Q: What surface of the target does this binder cover?

A: The target is FliS, a flagellar secretion chaperone from Alcaligenaceae. The binder, an 87-residue minibinder, covers a largely helical surface and its adjoining loops, where hydrophobic side chains lie among polar and charged ones.

Q: Here is the target sequence: MNTAYSVYGKNPVKAYAKVGLETKVLSASPEELLTIMLEAVQSCVIKARLYFQNGDIAKRGENISKAISIIKAGLIPSINEDAGEVAKNMILSFELMAQHLLNANMKQQEALLDTVETMLKDITDAWKTATATATANGK

And here is the starting binder: MSKFQKEIIEFILNPFGFLANASPEEIREMLIKLARLLIDDVPDGDSEEEKKLRKEKEEIEEKLKKGEATAEELASFLKKVIKANLQ

The two are predicted to dock like this:
């Protein structure tokens, strides 16, 4: 459930507060946000692999934790599971990525990052194809 | 294209799938969270690009403290931070 609460229409104080908040928002699209989140996770995973290779346990854990945070607090909550079975499969895929990231760090197993990187690449490539397809079909 | 990728494309093109009802303020709040998470990933290098990005980091930090950062500013900053770390 997003923030569209029907009860807000009955509370004039909240209606006034809502107007005040809108003056501080210059737009960023949902599509732009998704791209940023996917690329941020990719960056964190790439850095975690580098820190695996150079033995920096603290920075390895920091980047794995950041990747997990973006997945669990950003990507998963952004998916409407009521959009169908594909939406539910996307949520499960992100949950699996978070689990692999946690296990890679806890068990010190760099190879568990391979699955995460492959899934991220597949999602990112599909996203870029979808946005290119939507642009071409929009004429 | 794999079946998995085709399913992802179908999901992304569904207007009710990703952030379908997110308000501009909800998108801004997510960008604020991302900025706070990634703010320390700005590189420490000596190139002019890195120095400029560190100055932008300071400006973003002040705007976050004052509640004045816009979604556009945060998205632009985050893209630069991510690009700097993917190279």
């Amino acid at each position: 459930m997003n923030t569209a609460y029907s009860v807000y229409g009955k509370n004039p104080v909240k209606a006034y507060a809502k107007v005040g908040l809108e003056t501080k928002v210059l737009s960023a699209s949902p599509e732009e946000l998704l791209t940023i989140m996917l690329e941020a996770v990719q960056s964190c995973v790439i850095k975690a692999r580098l820190y695996f290779q150079n033995g920096d346990i603290a920075k390895r854990g920091e980047n794995i934790s950041k990747a997990i945070s973006i997945i669990k607090a950003g990507l998963i909550p952004s998916i409407n599971e009521d959009a169908g079975e594909v939406a539910k499969n996307m949520i499960l895929s992100f949950e699996l990525m978070a689990q692999h990231l946690l296990n890679a760090n806890m068990k010190q197993q760099e190879a568990l990052l391979d699955t995460v990187e492959t899934m991220l690449k597949d999602i990112t490539d599909a996203w870029k194809t979808a946005t290119a397809t939507a642009t071409a079909n929009g004429k | 294209m794999s079946k998995f990728q085709k399913e992802i494309i179908e999901f992304i093109l569904n207007p009710f799938g990703f952030l379908a009802n997110a308000s501009p303020e909800e998108i801004r709040e997510m960008l604020i969270k991302l900025a706070r998470l990634l703010i320390d990933d700005v590189p420490d290098g000596d190139s002019e690009e890195e120095k400029k990005l560190r100055k932008e980091k300071e400006e973003i930090e002040e705007k976050l403290k004052k509640g004045e950062a816009t979604a556009e500013e945060l998205a632009s900053f985050l893209k630069k931070v991510i690009k700097a770390n993917l190279q």

How much of what follows is measured?

A: None of it. The structures and binding effects are model predictions, and experiments might show something different. Each variant is built on the best design so far, called the reference, and compared with it.

Q: What happens on swapping binder Leu86 to Asp? The leucine, in helix 4, rests against target Ser43.

A: Predicted affinity is lower. The aspartate finds no lasting partner, and binder Glu7 loses touch with target Val86. A short, charged side chain probably cannot replace the leucine's packing.

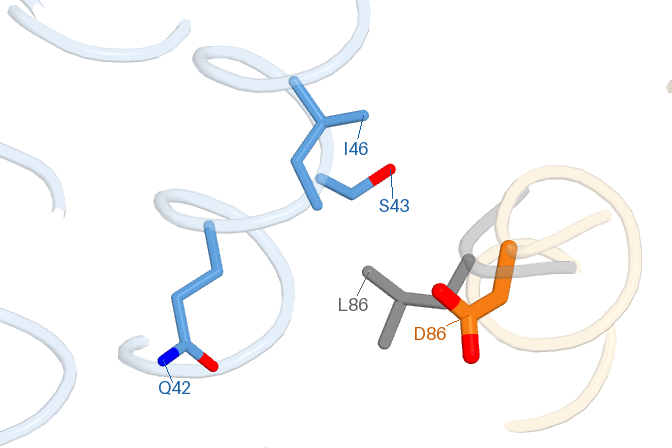
Binder Leu86 to Asp near target Gln42, Ser43 and Ile46, with the old side chain gray, the new one orange and target residues blue. Here and below, any dashes link polar atoms that lie close in one sampled model; the text follows the consensus of the predictions, so the two can differ.

Q: What about Met30 to Ile with Ile82 to Val? The methionine touches target Leu33 and Gly74, and the isoleucine target Glu39 and Ala40.

A: The modelled interface deteriorates. Binder Val82 keeps both partners, but Ile30 reaches only target Leu33. Despite new contacts elsewhere, lost reach may matter, though neither swap is tested alone.

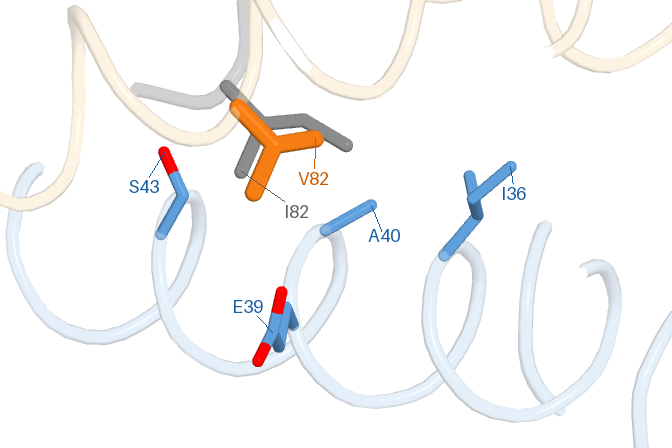
Binder Ile82 to Val beside target Ile36, Glu39, Ala40 and Ser43.

Q: And Phe18 to Tyr with Asn21 to Leu, in the binder's loop? The phenylalanine meets target Leu34 and Ser78, while the asparagine has no regular partner.

A: Predicted affinity is about the same. Tyr18 lies along target Ser78, Ile79 and Asn80, and Leu21 stays free. The loop gains contacts while binder helix 1 loses some, which may balance out.

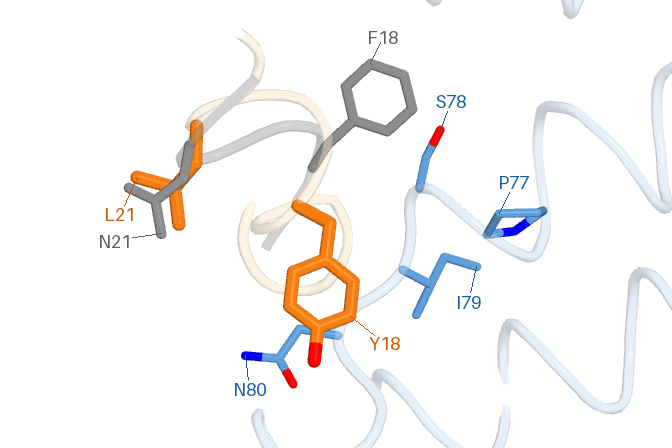
Binder Phe18 to Tyr and Asn21 to Leu near target Pro77 to Asn80, with the old binder overlaid on the new pose.

Q: Binder Arg28 touches target Val25, and binder Asn85 hydrogen-bonds to target Lys47. What of Arg28 to His with Asn85 to Leu?

A: Predicted affinity decreases. The histidine meets target Thr23 instead, and the leucine target Ser43. A leucine side chain cannot hydrogen-bond to lysine, a plausible cost, although either swap could be responsible.

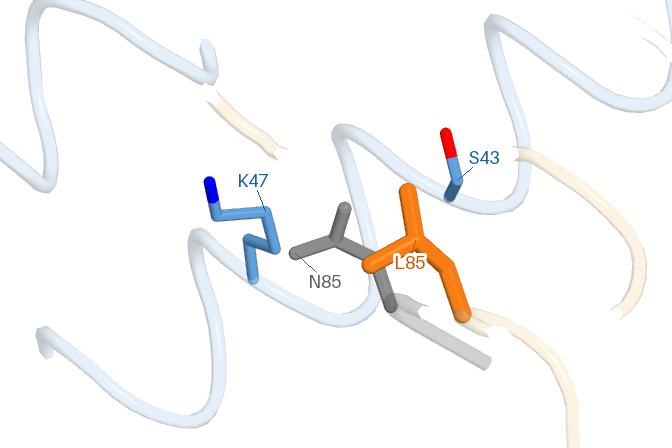
Binder Asn85 to Leu beside target Ser43 and Lys47.

Q: Binder Ile27, in helix 2, sits against target Ala28, Pro30 and Leu33. How does Ile27 to Glu fare?

A: Predicted affinity is much lower. Of those partners only Ala28 remains, the binder shifts, and its first helix sheds contacts. Placing a charge against this nonpolar patch is probably costly.

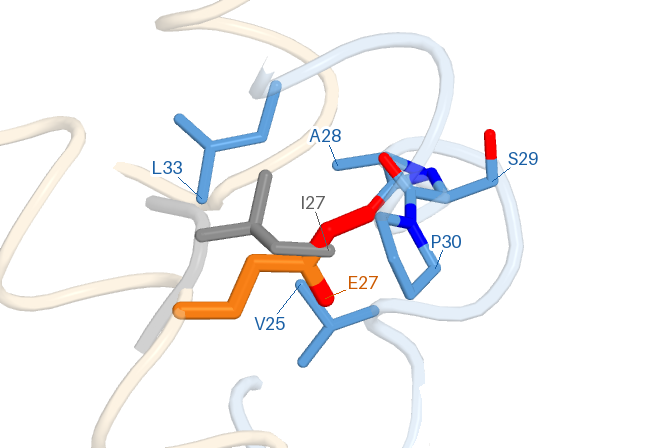
Binder Ile27 to Glu among target Ala28, Pro30 and Leu33.

Q: Suppose the swaps are Phe11 to Trp and Met30 to Leu. The phenylalanine contacts target Ile79, Val86, Ala87 and Met90, and the methionine target Leu33 and Gly74.

A: That variant has lower predicted affinity. Trp11 trades target Val86 for Phe94. Leu30, like isoleucine before it, misses target Gly74, hinting that the unbranched methionine fits better, but the two effects cannot be separated.

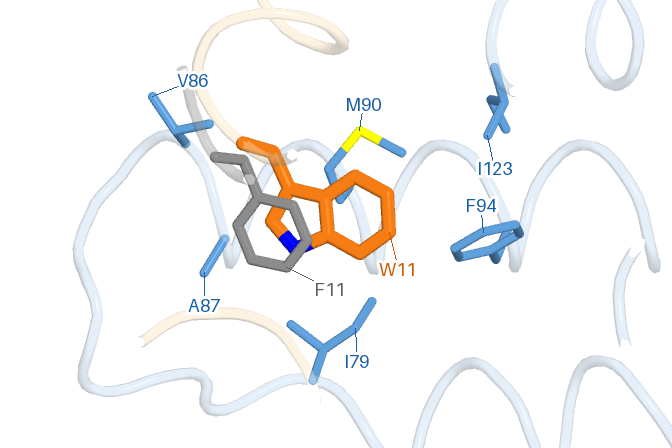
Binder Phe11 to Trp near target Ile79, Val86, Met90 and Phe94.

Q: What does Leu34 to Trp do? This binder leucine lies against target Met37 and Ile70.

A: The modelled interface deteriorates severely. The binder cannot be placed reliably, so its new contacts are unknown. Tryptophan may simply be too bulky for the space between these target helices.

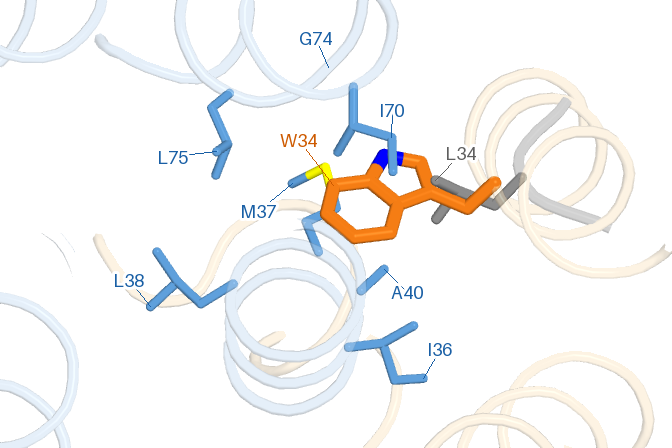
Binder Leu34 to Trp near target Met37 and Ile70, with the variant overlaid on the earlier pose.

Q: How about Glu26 to His with Leu37 to Phe? The glutamate has no stable contact, while the leucine touches target Lys66 and Ile70, its backbone hydrogen-bonding to that lysine.

A: Predicted affinity decreases. His26 remains unengaged, and Phe37 meets target Ser69 and Ile70. Losing the lysine contact may explain the result, though the histidine could contribute.

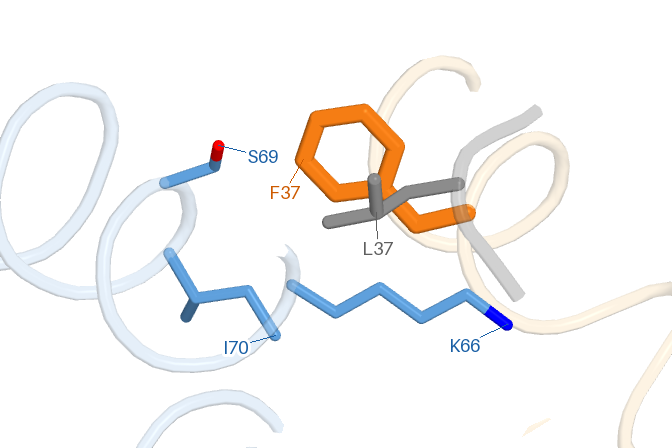
Binder Leu37 to Phe beside target Lys66, Ser69 and Ile70.

Q: Binder Phe4, in helix 1, leans on target Asp122. What follows from Phe4 to Tyr?

A: Predicted affinity is higher, and this variant replaces the starting design as the reference. The tyrosine has no persistent target contact, so the contacts do not explain the gain.

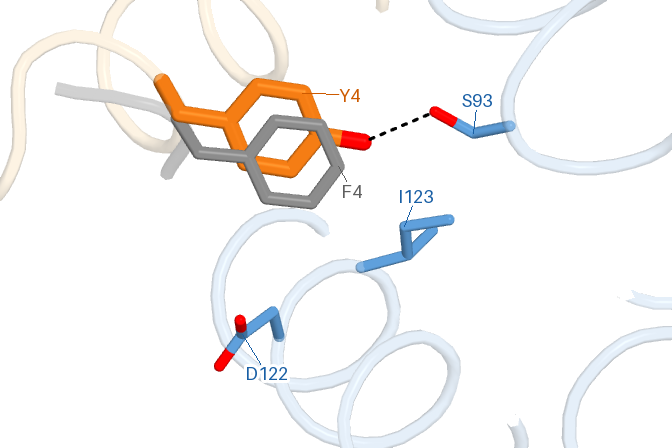
Binder Phe4 to Tyr near target Ser93, Asp122 and Ile123.

Q: With Tyr4 carried forward, what about Ile27 to Val, where the isoleucine meets target Ala28, Pro30 and Leu33?

A: Predicted affinity decreases sharply. Valine keeps the same partners, so their identity does not account for it. Being a carbon smaller, it may fill the patch less snugly.

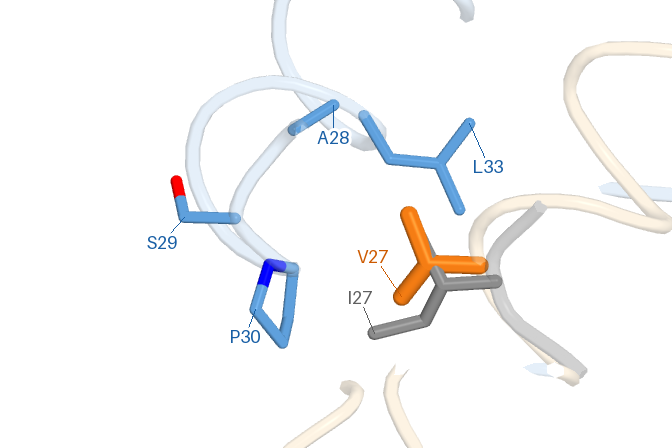
Binder Ile27 to Val against target Ala28, Ser29, Pro30 and Leu33.

Q: And Thr70 to Trp? This binder loop residue only grazes target Leu26.

A: Predicted affinity is far lower. The tryptophan settles on no target residue. Losing so faint a contact hardly explains this, though the large ring might disturb the binder's own loop.

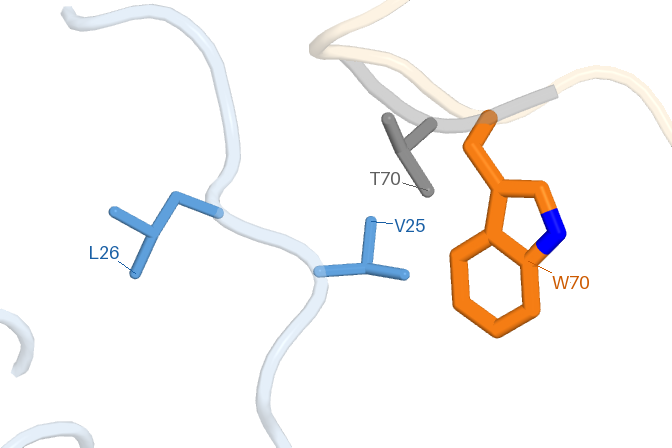
Binder Thr70 to Trp near target Val25 and Leu26.

Q: What comes of Leu19 to Ile with Ala20 to Lys? The leucine touches target Pro30 and Ser78, sharing a backbone hydrogen bond with the serine, and the alanine has no consistent partner.

A: The modelled interface improves, and both swaps enter the reference. Ile19 contacts target Leu34 and Trp127. Lys20 runs along target Pro77 to Asn80, hydrogen-bonds to the proline's backbone and takes over the backbone bond with Ser78. The pair seems to divide hydrophobic packing and polar bonding between them, so neither gets sole credit.

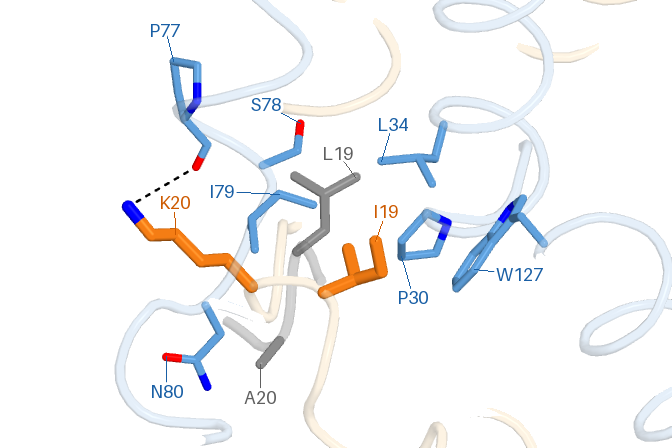
Binder Leu19 to Ile and Ala20 to Lys near target Leu34, Pro77, Ser78 and Trp127.

Q: Binder Met30 now touches target Leu33, Met37 and Gly74. What about Met30 to Tyr?

A: There is a large decrease in predicted affinity. Tyrosine retains only target Leu33. As the isoleucine and leucine variants also suggest, this site probably suits a slender, flexible chain better than a branch or ring.

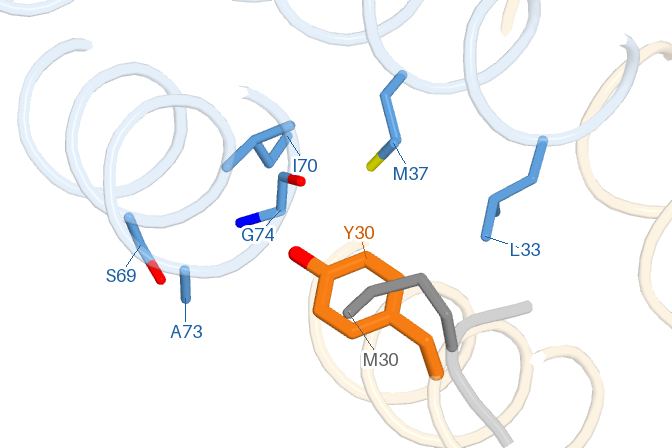
Binder Met30 to Tyr among target Leu33, Met37 and Gly74.

Q: How do Gly17 to Ser and Lys20 to Ala fare together? The glycine's backbone bonds to target Asn80, and the lysine spans target Pro77 to Asn80.

A: Predicted affinity is lower. Ser17 still hydrogen-bonds to target Asn80, but Ala20 merely brushes target Pro30. The lysine's lost contacts are a likely cause, although replacing glycine may also restrict the loop.

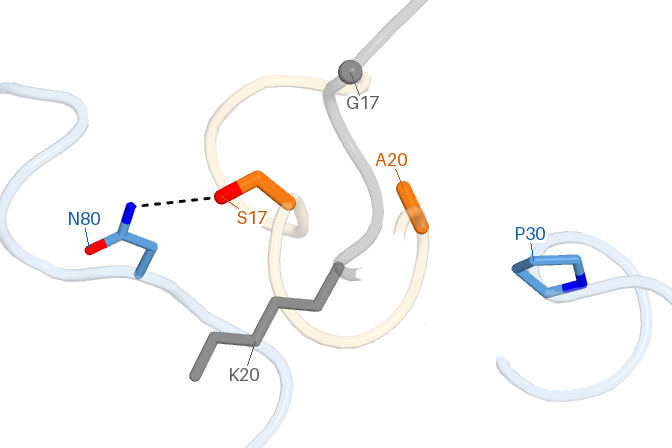
Binder Lys20 to Ala and Gly17 to Ser near target Pro30 and Asn80, with the old binder overlaid on the new pose.

Q: What about Leu34 to Arg with Ala71 to Tyr? The leucine contacts target Met37 and Ile70, and the alanine target Ser27.

A: The modelled interface deteriorates greatly, and no dependable binding arrangement emerges. Arginine would bring length and charge into a hydrophobic site where tryptophan also fares badly, but the tyrosine may share the blame.

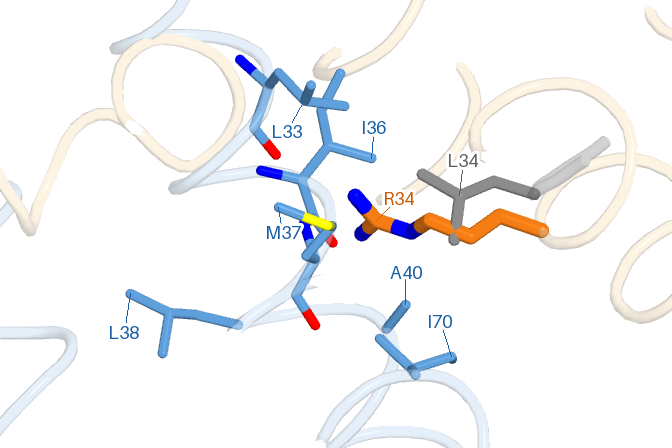
Binder Leu34 to Arg near target Leu33, Met37 and Ile70, with the variant overlaid on the earlier pose.

Q: In this reference, binder Tyr4 touches target Ser93 and Met119, and binder Glu7 hydrogen-bonds to target Asn89. What of Tyr4 to Thr with Glu7 to Thr?

A: Predicted affinity is essentially unchanged, so the reference stays. Thr4 has no steady partner, and Thr7 only skims target Val86, Asn89 and Met90. The old contacts apparently contribute little here.

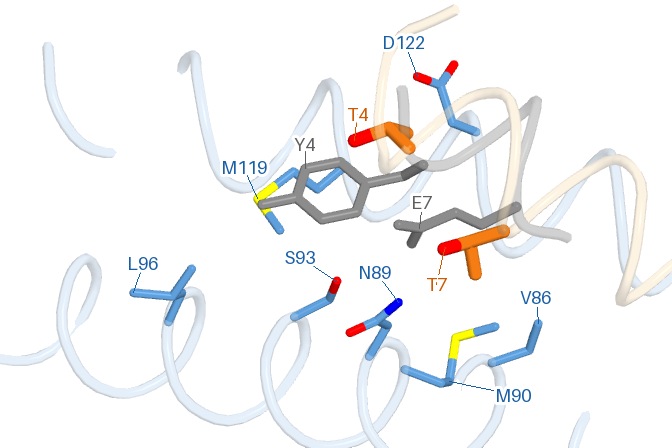
Binder Glu7 to Thr and Tyr4 to Thr near target Asn89, Ser93 and Met119.

Q: And Tyr4 to His with Lys20 to Tyr? The old residues again meet target Ser93 and Met119, and target Pro77 to Asn80, respectively.

A: Predicted affinity decreases. His4 holds no contact, while Tyr20 turns to target Pro30 and Glu31, hydrogen-bonding to the latter. The binder shifts, and its Phe18 loses a backbone bond to target Asn80. This again suggests that the lysine secures the loop, without isolating its effect.

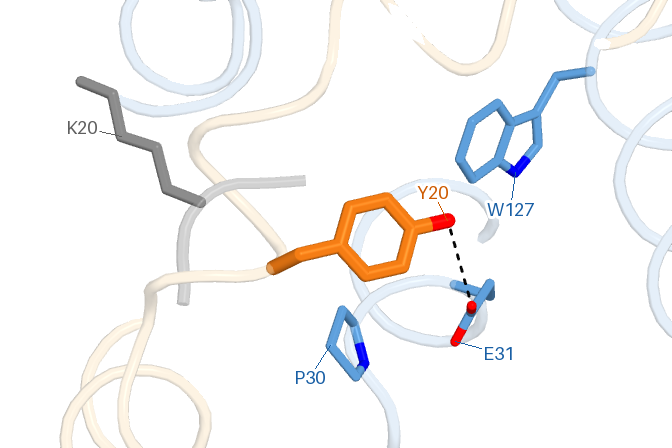
Binder Lys20 to Tyr near target Pro30, Glu31 and Trp127, with the old binder overlaid on the new pose.

Q: What happens with Phe11 to Gln and Phe18 to Leu? The former now touches only target Val86. The latter meets target Ile79, Ala87, Met90 and Trp127, with a backbone bond to Asn80.

A: Predicted affinity increases, making this the reference. Gln11 has no lasting contact, while Leu18 keeps the backbone bond and nestles against target Val86, Ala87 and Met90. Binder Ile19 exchanges target Leu34 for Pro30 and Glu31. Removing the two rings may let the loop settle better, though their separate effects are unknown.

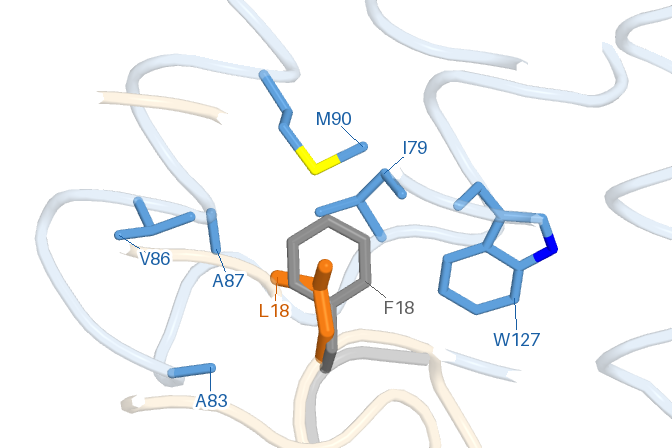
Binder Phe18 to Leu among target Val86, Ala87, Met90 and Trp127.

Q: Binder Ile19 now contacts target Pro30, Glu31 and Trp127. What does Ile19 to Ser do?

A: The modelled interface deteriorates. Serine makes only glancing contact with target Ser78, and binder Lys20 lets go of target Pro77 and Ile79. Hydrophobic bulk here probably helps position the neighbouring lysine too.

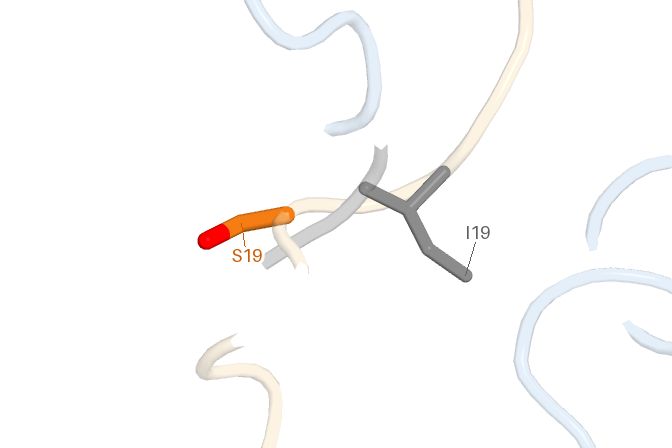
Binder Ile19 to Ser, with the old binder overlaid on the new pose.

Q: Which design is best overall?

A: The one carrying Phe4 to Tyr, Phe11 to Gln, Phe18 to Leu, Leu19 to Ile and Ala20 to Lys. Its predicted affinity is far higher than the starting binder's, and its interface is modelled with confidence.

Its sequence is: MSKYQKEIIEQILNPFGLIKNASPEEIREMLIKLARLLIDDVPDGDSEEEKKLRKEKEEIEEKLKKGEATAEELASFLKKVIKANLQ

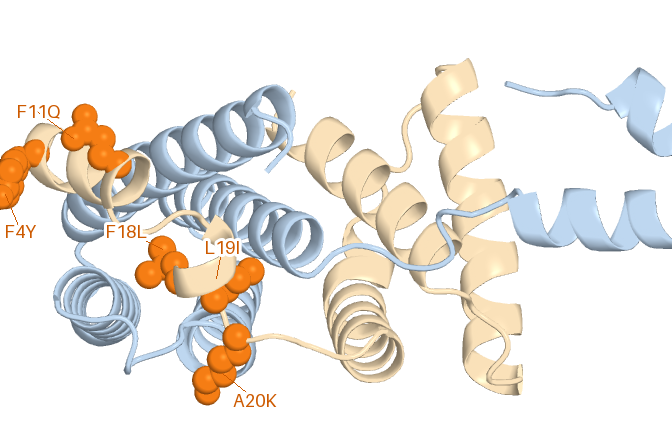
The final complex, with the target pale blue, the binder pale orange and side chains that differ from the start as orange spheres.

Q: So what does this target want from a binder?

A: The predictions favor closely fitted hydrophobic side chains on binder helix 2: Ile27 against target Ala28, Pro30 and Leu33, flexible Met30 reaching target Gly74, and Leu34 and Leu37 against target Ile70.

In the binder's loop, they favor aliphatic Leu18 and Ile19, facing target Met90 and Trp127 respectively, with Lys20 alongside and backbone hydrogen bonds to target Ser78 and Asn80. Binder helix 4 adds packing through Leu78, Ile82 and Leu86. Salt bridges join binder Asp41 to target Lys47 and Lys66, and binder Lys79 to target Glu32, though no swap tests them.

The predictions argue most strongly against shrinking or charging binder position 27 and against large rings at 30, 34 or 70. They also disfavor small polar residues at 19 or 86, and both variants that give up Lys20 have lower predicted affinity.